Variants of a minibinder against protein-glutamate methylesterase

The target is a protein-glutamate methylesterase from Clostridia: MIGASTGGPKVLFELITKLPKDLEVPLLVVQHMPAGFTKAFAERLDKYSNLKVIEAKDGDKINSNVVYIAPGGFHMLVKSKQVKLDLSPQIHGVRPAVDKLFLSAAEEFGENNLAVILTGMGRDGAEGIKAIKLKGGITIAQDEATSTIFGMPKAAIETGCVDYVMPDYQIAEEIVKIVRGRS

The starting minibinder is: DLDAILSLLLDVSDEVIVALVRGDEREVLRVARRHFGGFPNYPEAKTRVLRAYRREKARGVGFDYQEFLDELASVVADAMRAARAAAEAQ

Predicted complex (target, then binder):
Amino acid sequence: MIGASTGGPKVLFELITKLPKDLEVPLLVVQHMPAGFTKAFAERLDKYSNLKVIEAKDGDKINSNVVYIAPGGFHMLVKSKQVKLDLSPQIHGVRPAVDKLFLSAAEEFGENNLAVILTGMGRDGAEGIKAIKLKGGITIAQDEATSTIFGMPKAAIETGCVDYVMPDYQIAEEIVKIVRGRS
Amino acid sequence: DLDAILSLLLDVSDEVIVALVRGDEREVLRVARRHFGGFPNYPEAKTRVLRAYRREKARGVGFDYQEFLDELASVVADAMRAARAAAEAQ
Repeated sequence: MIGASTGGPKVLFELITKLPKDLEVPLLVVQHMPAGFTKAFAERLDKYSNLKVIEAKDGDKINSNVVYIAPGGFHMLVKSKQVKLDLSPQIHGVRPAVDKLFLSAAEEFGENNLAVILTGMGRDGAEGIKAIKLKGGITIAQDEATSTIFGMPKAAIETGCVDYVMPDYQIAEEIVKIVRGRS
Repeated sequence: DLDAILSLLLDVSDEVIVALVRGDEREVLRVARRHFGGFPNYPEAKTRVLRAYRREKARGVGFDYQEFLDELASVVADAMRAARAAAEAQ
């Protein structure tokens, strides 16, 4: 699972396009973005990626080798191995929020989670990182040197619950290493 | 059309938010000129970008990210519509 904001689209383009077509896990992504733009963002990623990238719909089954982009204007949660979209109020001034995804994924997948916080302003994702770590998941934050805004990664690191801090260009390789090491 | 709006929106929003974090209003003006200076509605676009910056700066901790992005998306869309209208009039 990946959460990002300011500067995130560039990092996500580099990260997701590097992932292999046979990753054998799903990816769930929250990028803070206005309603109406997330479909275009997903289509742009899909065009250049080895994985299938779609804007998530309510009830989508969560399949391996598919990247699900949270639609602007909805919170994206994981429940019963499906995407659940809801219209509960904004948190941190945003909808979708990274915390909504991460908290639900912590409950749904337990220790079988890999959470990544990328560049962004604010603190969205910090509570989710704590929840993922508490359940035994693995947590990664983008480092300061490569962050456009070292806000969301800094907040995550300050929880004490981030396992790895690394530059954006290393994160794709680390994701692959971790995912394949768990099989 | 929507893809072009997305590209410009992402660049403008990232740069304005960086300027907001640094408290550098002069950088906001440079951002507006850099991205909108060649558009027929540049004075309006400049004013709206600056207004959005000042509104969020005044909020401080209560930054309304969604409202900010929605306003910038509108500014970009209006700029591209103005450019298209000017091209068709020729």

Nothing here is measured; all structures and effects on binding are computed predictions.

The first variant has asparagine in place of Leu2 and threonine in place of Asp14, both in the binder's first helix. Leu2 rests on target Phe37 and Ala40, while Asp14 touches target Thr6 and hydrogen-bonds to the Gly7 backbone. With these mutations, the predicted association seems to hold. Only the Thr6 contact survives, so the others look dispensable, but the starting sequence remains the working design.

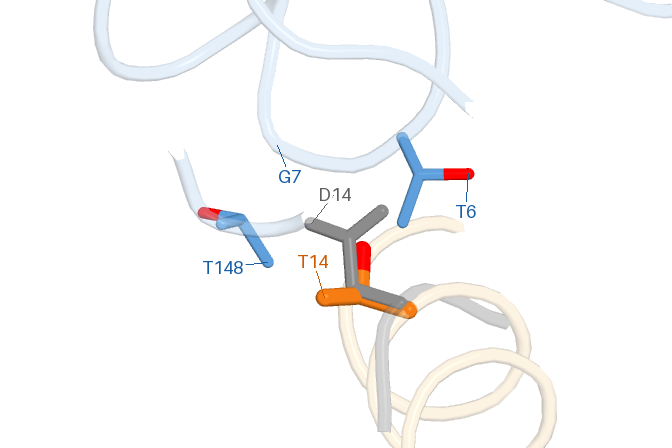
Threonine in place of Asp14 near target Thr6 and Gly7, with the old side chain gray, the new one orange and target residues blue. These views use one predicted model apiece and draw its polar contacts as dashes; the text goes by what most predictions agree on, which may be fewer bonds.

Next come leucine in place of Ile5, which lies against target Phe37, and threonine in place of Ser7, which hydrogen-bonds to target Arg44. The change seems to do nothing to predicted binding. Leu5 only grazes Phe37, while threonine keeps the hydroxyl and the bond, plausibly making it an adequate substitute.

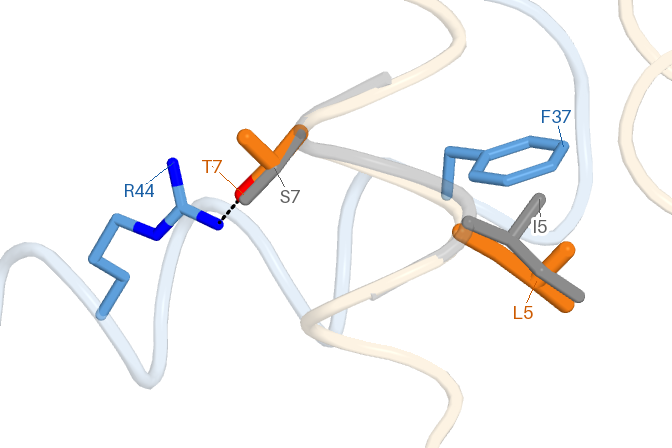
Threonine in place of Ser7 and leucine in place of Ile5, with target Phe37 and Arg44.

Glutamate in place of Leu2 is paired with valine in place of Gln66, a fourth-helix residue whose backbone hydrogen-bonds to that of target Gly93. If we introduce both, we see looser predicted binding. The binder cannot be placed reliably, so there are no contacts to explain why.

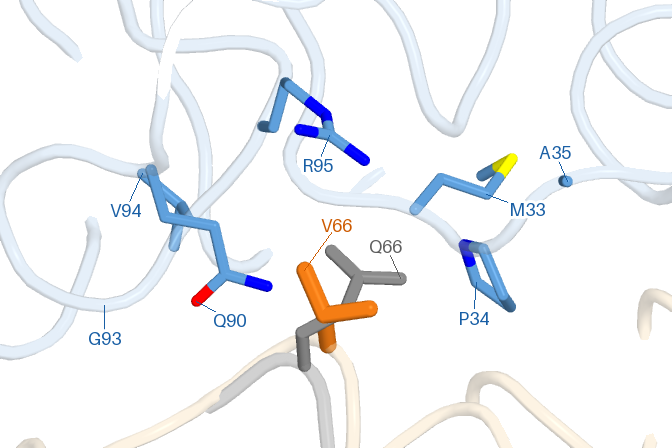
Valine in place of Gln66, with target Gly93 and Arg95.

Another variant has leucine in place of Gln66 and methionine in place of Leu9, which sits on target Pro34 and Phe37. It is predicted to be a weaker binder than the working design. Its position is again uncertain; both weaker variants put a hydrophobic residue at 66, though neither isolates it.

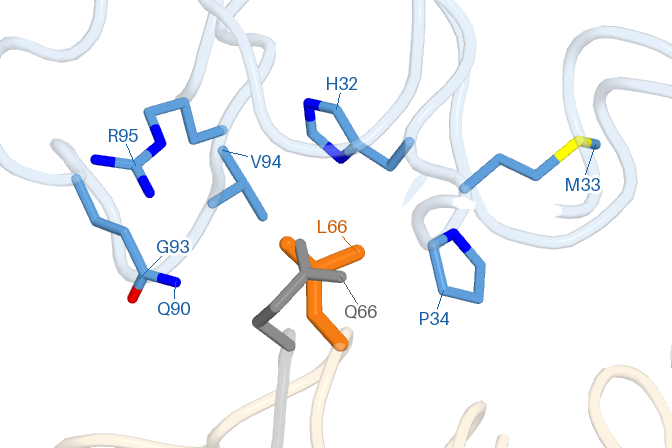
Leucine in place of Gln66, with target Met33, Gly93 and Arg95.

Glutamate in place of Leu2 returns, now with glutamate in place of Asp70, which just brushes target Pro34. The modelled binder appears to match the working design. Glu70 finds no stable partner, and Glu2 sits near the like-charged target Glu43. Since that is tolerated, Val66 probably caused the earlier loss.

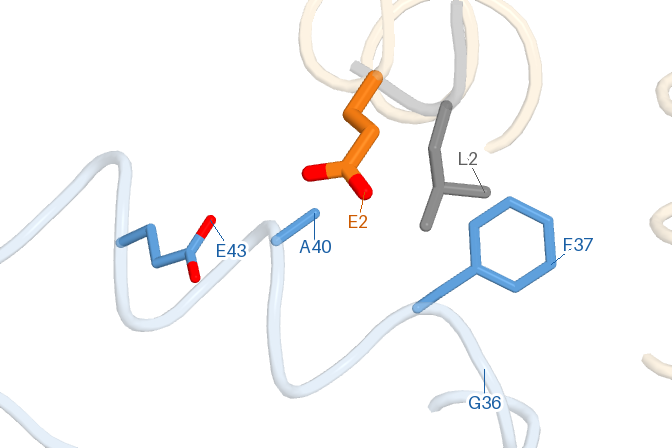
Glutamate in place of Leu2, with target Ala40 and Glu43.

Histidine in place of Leu2 comes with tyrosine in place of Leu6, which nestles among target Met33, Phe37, Ala40 and Phe41. The predicted complex seems more loosely bound. No dependable arrangement emerges, so it is only a guess that tyrosine is too large or polar for this hydrophobic patch.

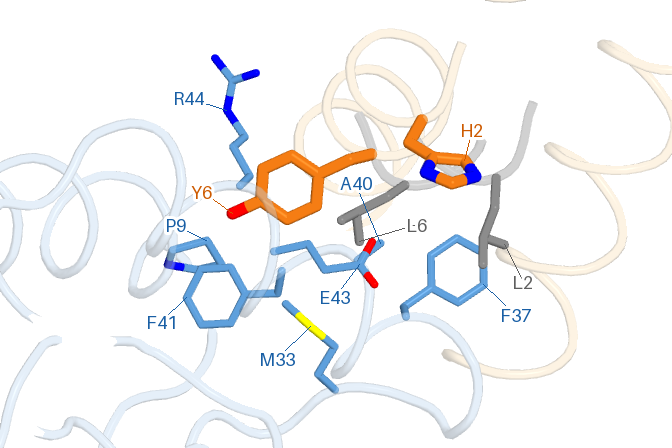
Tyrosine in place of Leu6 and histidine in place of Leu2, with target Phe37, Ala40 and Phe41.

Now take methionine in place of Asp70 and proline in place of Asp3, which holds target Arg44 through a salt bridge and a backbone hydrogen bond. With these, the predicted association seems to deteriorate. The binding geometry is unresolved. Proline lacks both a charge and an amide hydrogen, which could matter, but Met70 may contribute.

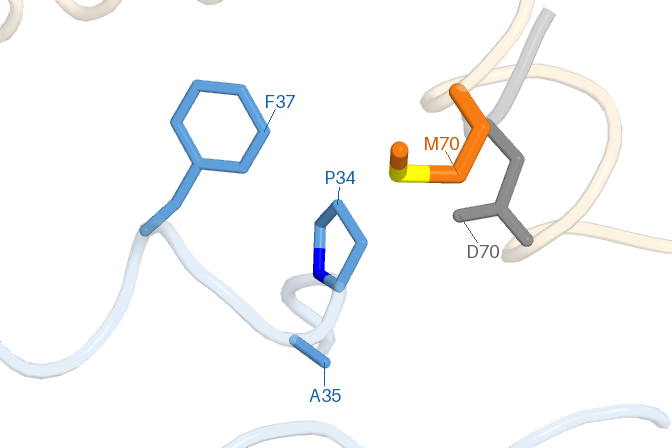
Methionine in place of Asp70, with target Pro34 and Ala35.

Phenylalanine in place of Tyr65 accompanies glutamate in place of Leu2. The tyrosine, on the fourth helix, hydrogen-bonds to target Ser5 and Thr6 and leans on His32 and Val94. The change seems to leave computed binding as it is. Phe65 loses those bonds but keeps the packing and adds target Met121, suggesting that the ring matters more than the hydroxyl.

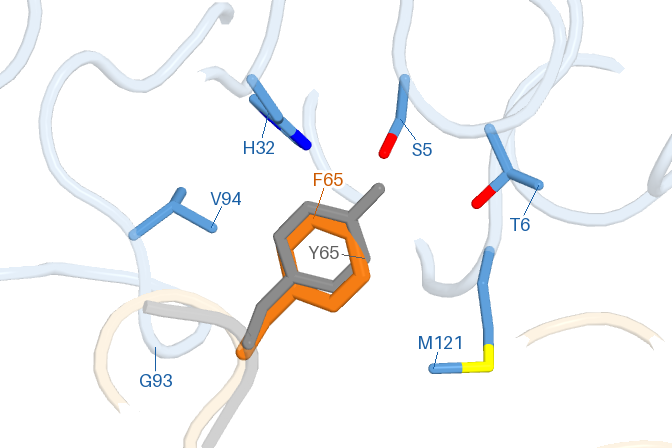
Phenylalanine in place of Tyr65, with target His32, Val94 and Met121.

Alanine in place of Ile5 and glycine in place of Ala73 trim residues that meet target Phe37 from the first and fourth helices. With both in place, the binder is predicted to outbind the working design by a wide margin. Both now only skim Phe37, and binder Leu2 loses its contacts. Elsewhere, binder Leu6 reaches target Arg44, binder Val61 meets target Met121, and binder Asp11 forms a salt bridge with target Lys10. Less bulk may let the helices settle differently, though neither mutation can be credited alone. This becomes the working design.

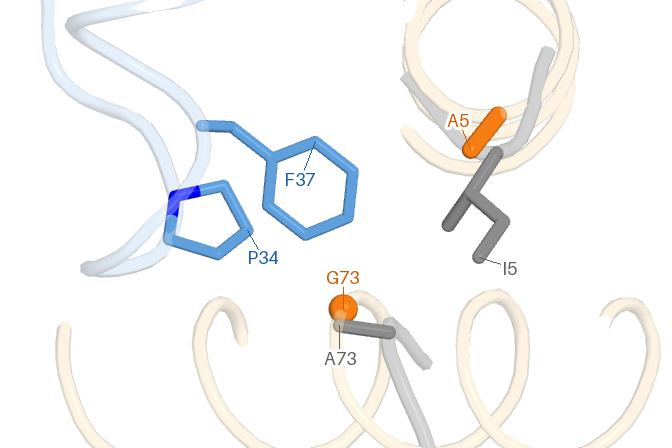
Glycine in place of Ala73 and alanine in place of Ile5, with target Pro34 and Phe37.

On that background come aspartate in place of Ser7, a partner of target Arg44, and phenylalanine in place of Leu9, against target Pro34 and Phe37. The modelled complex seems just as tightly bound. Asp7 makes a salt bridge to Arg44 and Phe9 keeps the same neighbors. Losses elsewhere, including the bridge to target Lys10, may cancel any benefit, and neither mutation is kept.

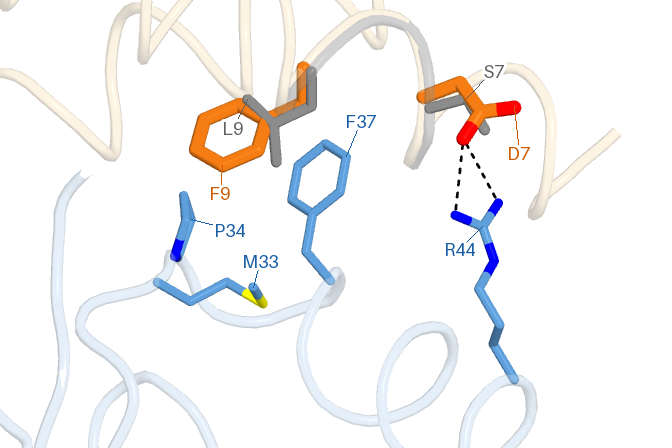
Phenylalanine in place of Leu9 and aspartate in place of Ser7, with target Pro34, Phe37 and Arg44.

Histidine in place of Leu9 is combined with aspartate in place of Val61, the binder loop residue touching target Met121. With this pair, the predicted association deteriorates sharply. His9 still meets target Pro34 and Phe37, but Asp61 has no lasting contact. Both put polar groups by hydrophobic surfaces, so either could be responsible.

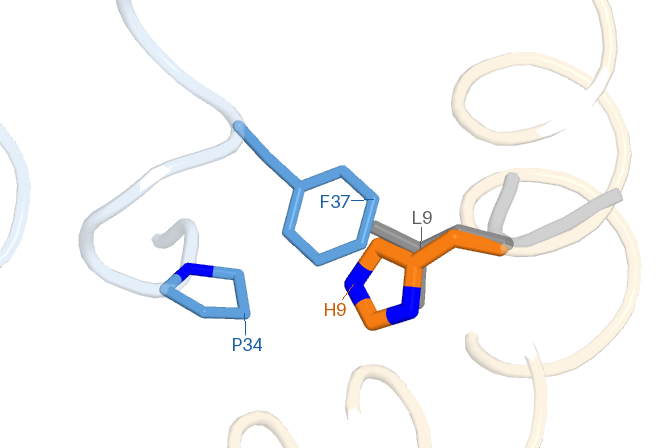
Histidine in place of Leu9, with target Pro34 and Phe37.

The next variant has isoleucine in place of Leu6, which now touches target Phe37, Ala40, Phe41 and Arg44, and glutamine in place of Val18, which touches target Ile149. The change seems to hurt predicted binding badly. Ile6 misses Phe41 and Arg44, Gln18 shifts to target Thr148, and binder Val21 also leaves Ile149. Poorer packing at both ends of the first helix is the likely cause.

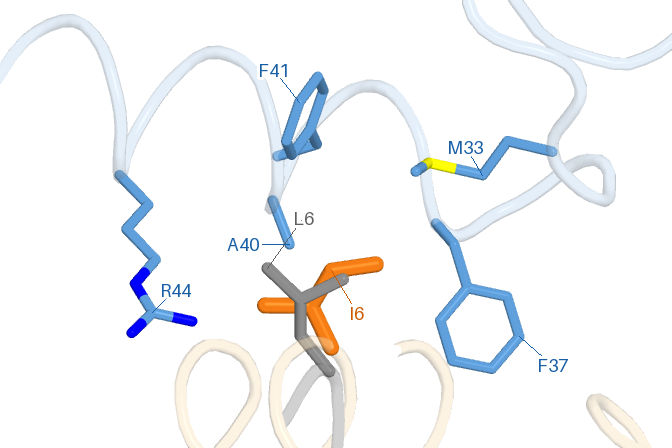
Isoleucine in place of Leu6, with target Phe37, Ala40, Phe41 and Arg44.

Threonine in place of Ile17, currently against target Ile149, comes with alanine in place of Phe63, a loop residue that hardly reaches target Gly93. If we introduce them, we see tighter predicted binding. Thr17 lies against target Thr6 and Met121, while Ala63 stays peripheral. A smaller, partly polar residue may suit that spot, although the two effects cannot be separated. Both are carried forward.

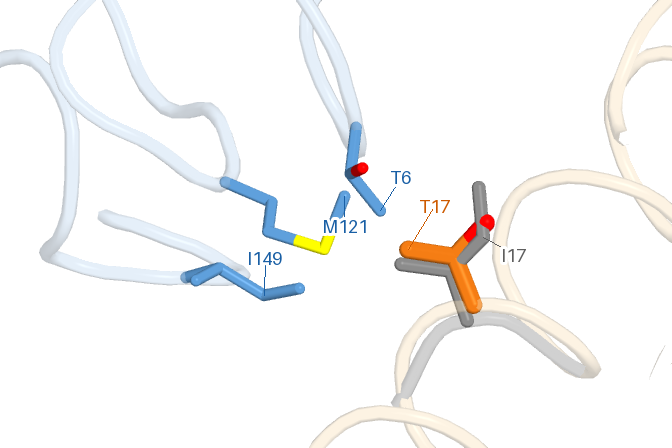
Threonine in place of Ile17, with target Thr6, Met121 and Ile149.

Then come threonine in place of Val61, on target Met121, and leucine in place of Gly73, which scarcely meets target Pro34 and Phe37. This variant is predicted to be a far weaker binder than the working design. Thr61 retains its contact, while Leu73 presses on target Pro34, Gly36 and Phe37. Despite those added contacts, leucine may prop the helices away from their preferred seat; the polarity of Thr61 could also cost something.

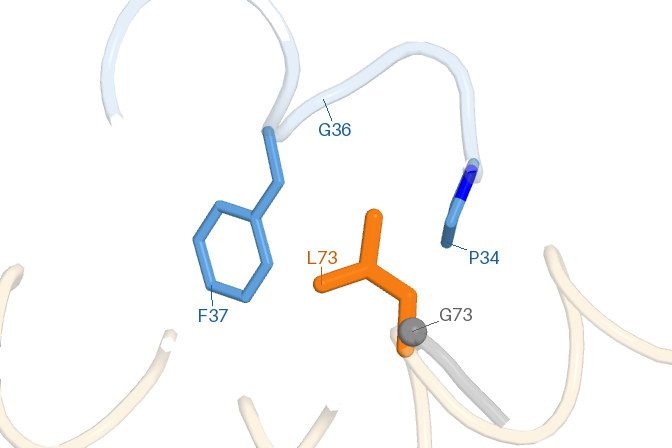
Leucine in place of Gly73, with target Pro34, Gly36 and Phe37.

Valine in place of Leu9, on target Pro34 and Phe37, is paired with asparagine in place of Asp64, a loop residue at the fringe of target Gln90 and Gly93. With both in place, the modelled binder appears to outbind the working design. Both keep their neighbors, and binder Leu2 regains target Ala40, which does little to explain the gain. Both mutations are kept.

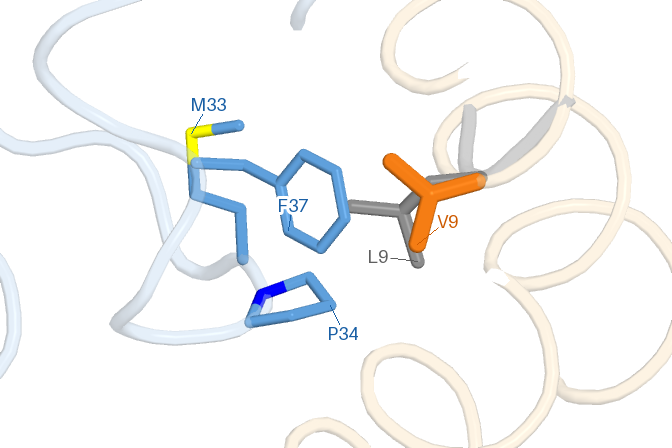
Valine in place of Leu9, with target Pro34 and Phe37.

The best design carries Ala5, Val9, Thr17, Ala63, Asn64 and Gly73. It is predicted to bind far better than the start, with a confidently modelled interface.

Its sequence is: DLDAALSLVLDVSDEVTVALVRGDEREVLRVARRHFGGFPNYPEAKTRVLRAYRREKARGVGANYQEFLDELGSVVADAMRAARAAAEAQ

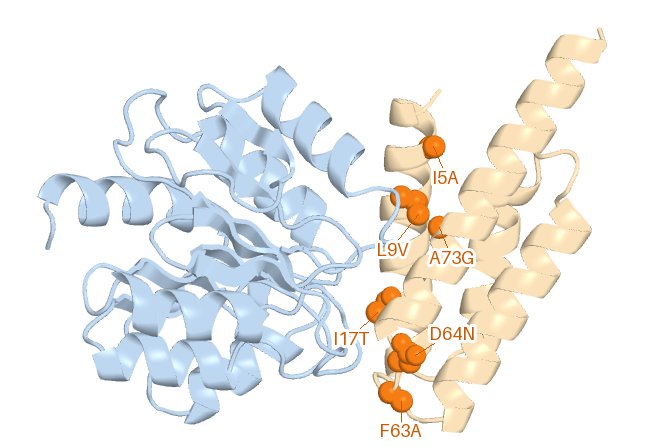
The final complex, with the target pale blue, the binder pale orange and side chains that differ from the start as orange spheres.

Against this target, the predictions favor hydrophobic anchors on the binder: Leu6 on target Phe37 and Phe41, Val18 and Val21 on target Ile149, and Val61 on target Met121. They also favor keeping an aromatic ring at binder position 65, Asp3 opposite target Arg44, and Gln66, which in the best design hydrogen-bonds to the target backbone at Met33, Gly93 and Arg95. Around target Phe37, they prefer small residues at binder positions 5 and 73 and a hydrophobic one at 9, where valine features in the best design and phenylalanine is tolerated. Threonine at 17 is favored together with alanine at 63. Since every mutation comes paired, the cautions are inferences: avoid bulk at 73, proline at 3, hydrophobic residues at 66, polar ones at 18 or 61, and reshaping Leu6.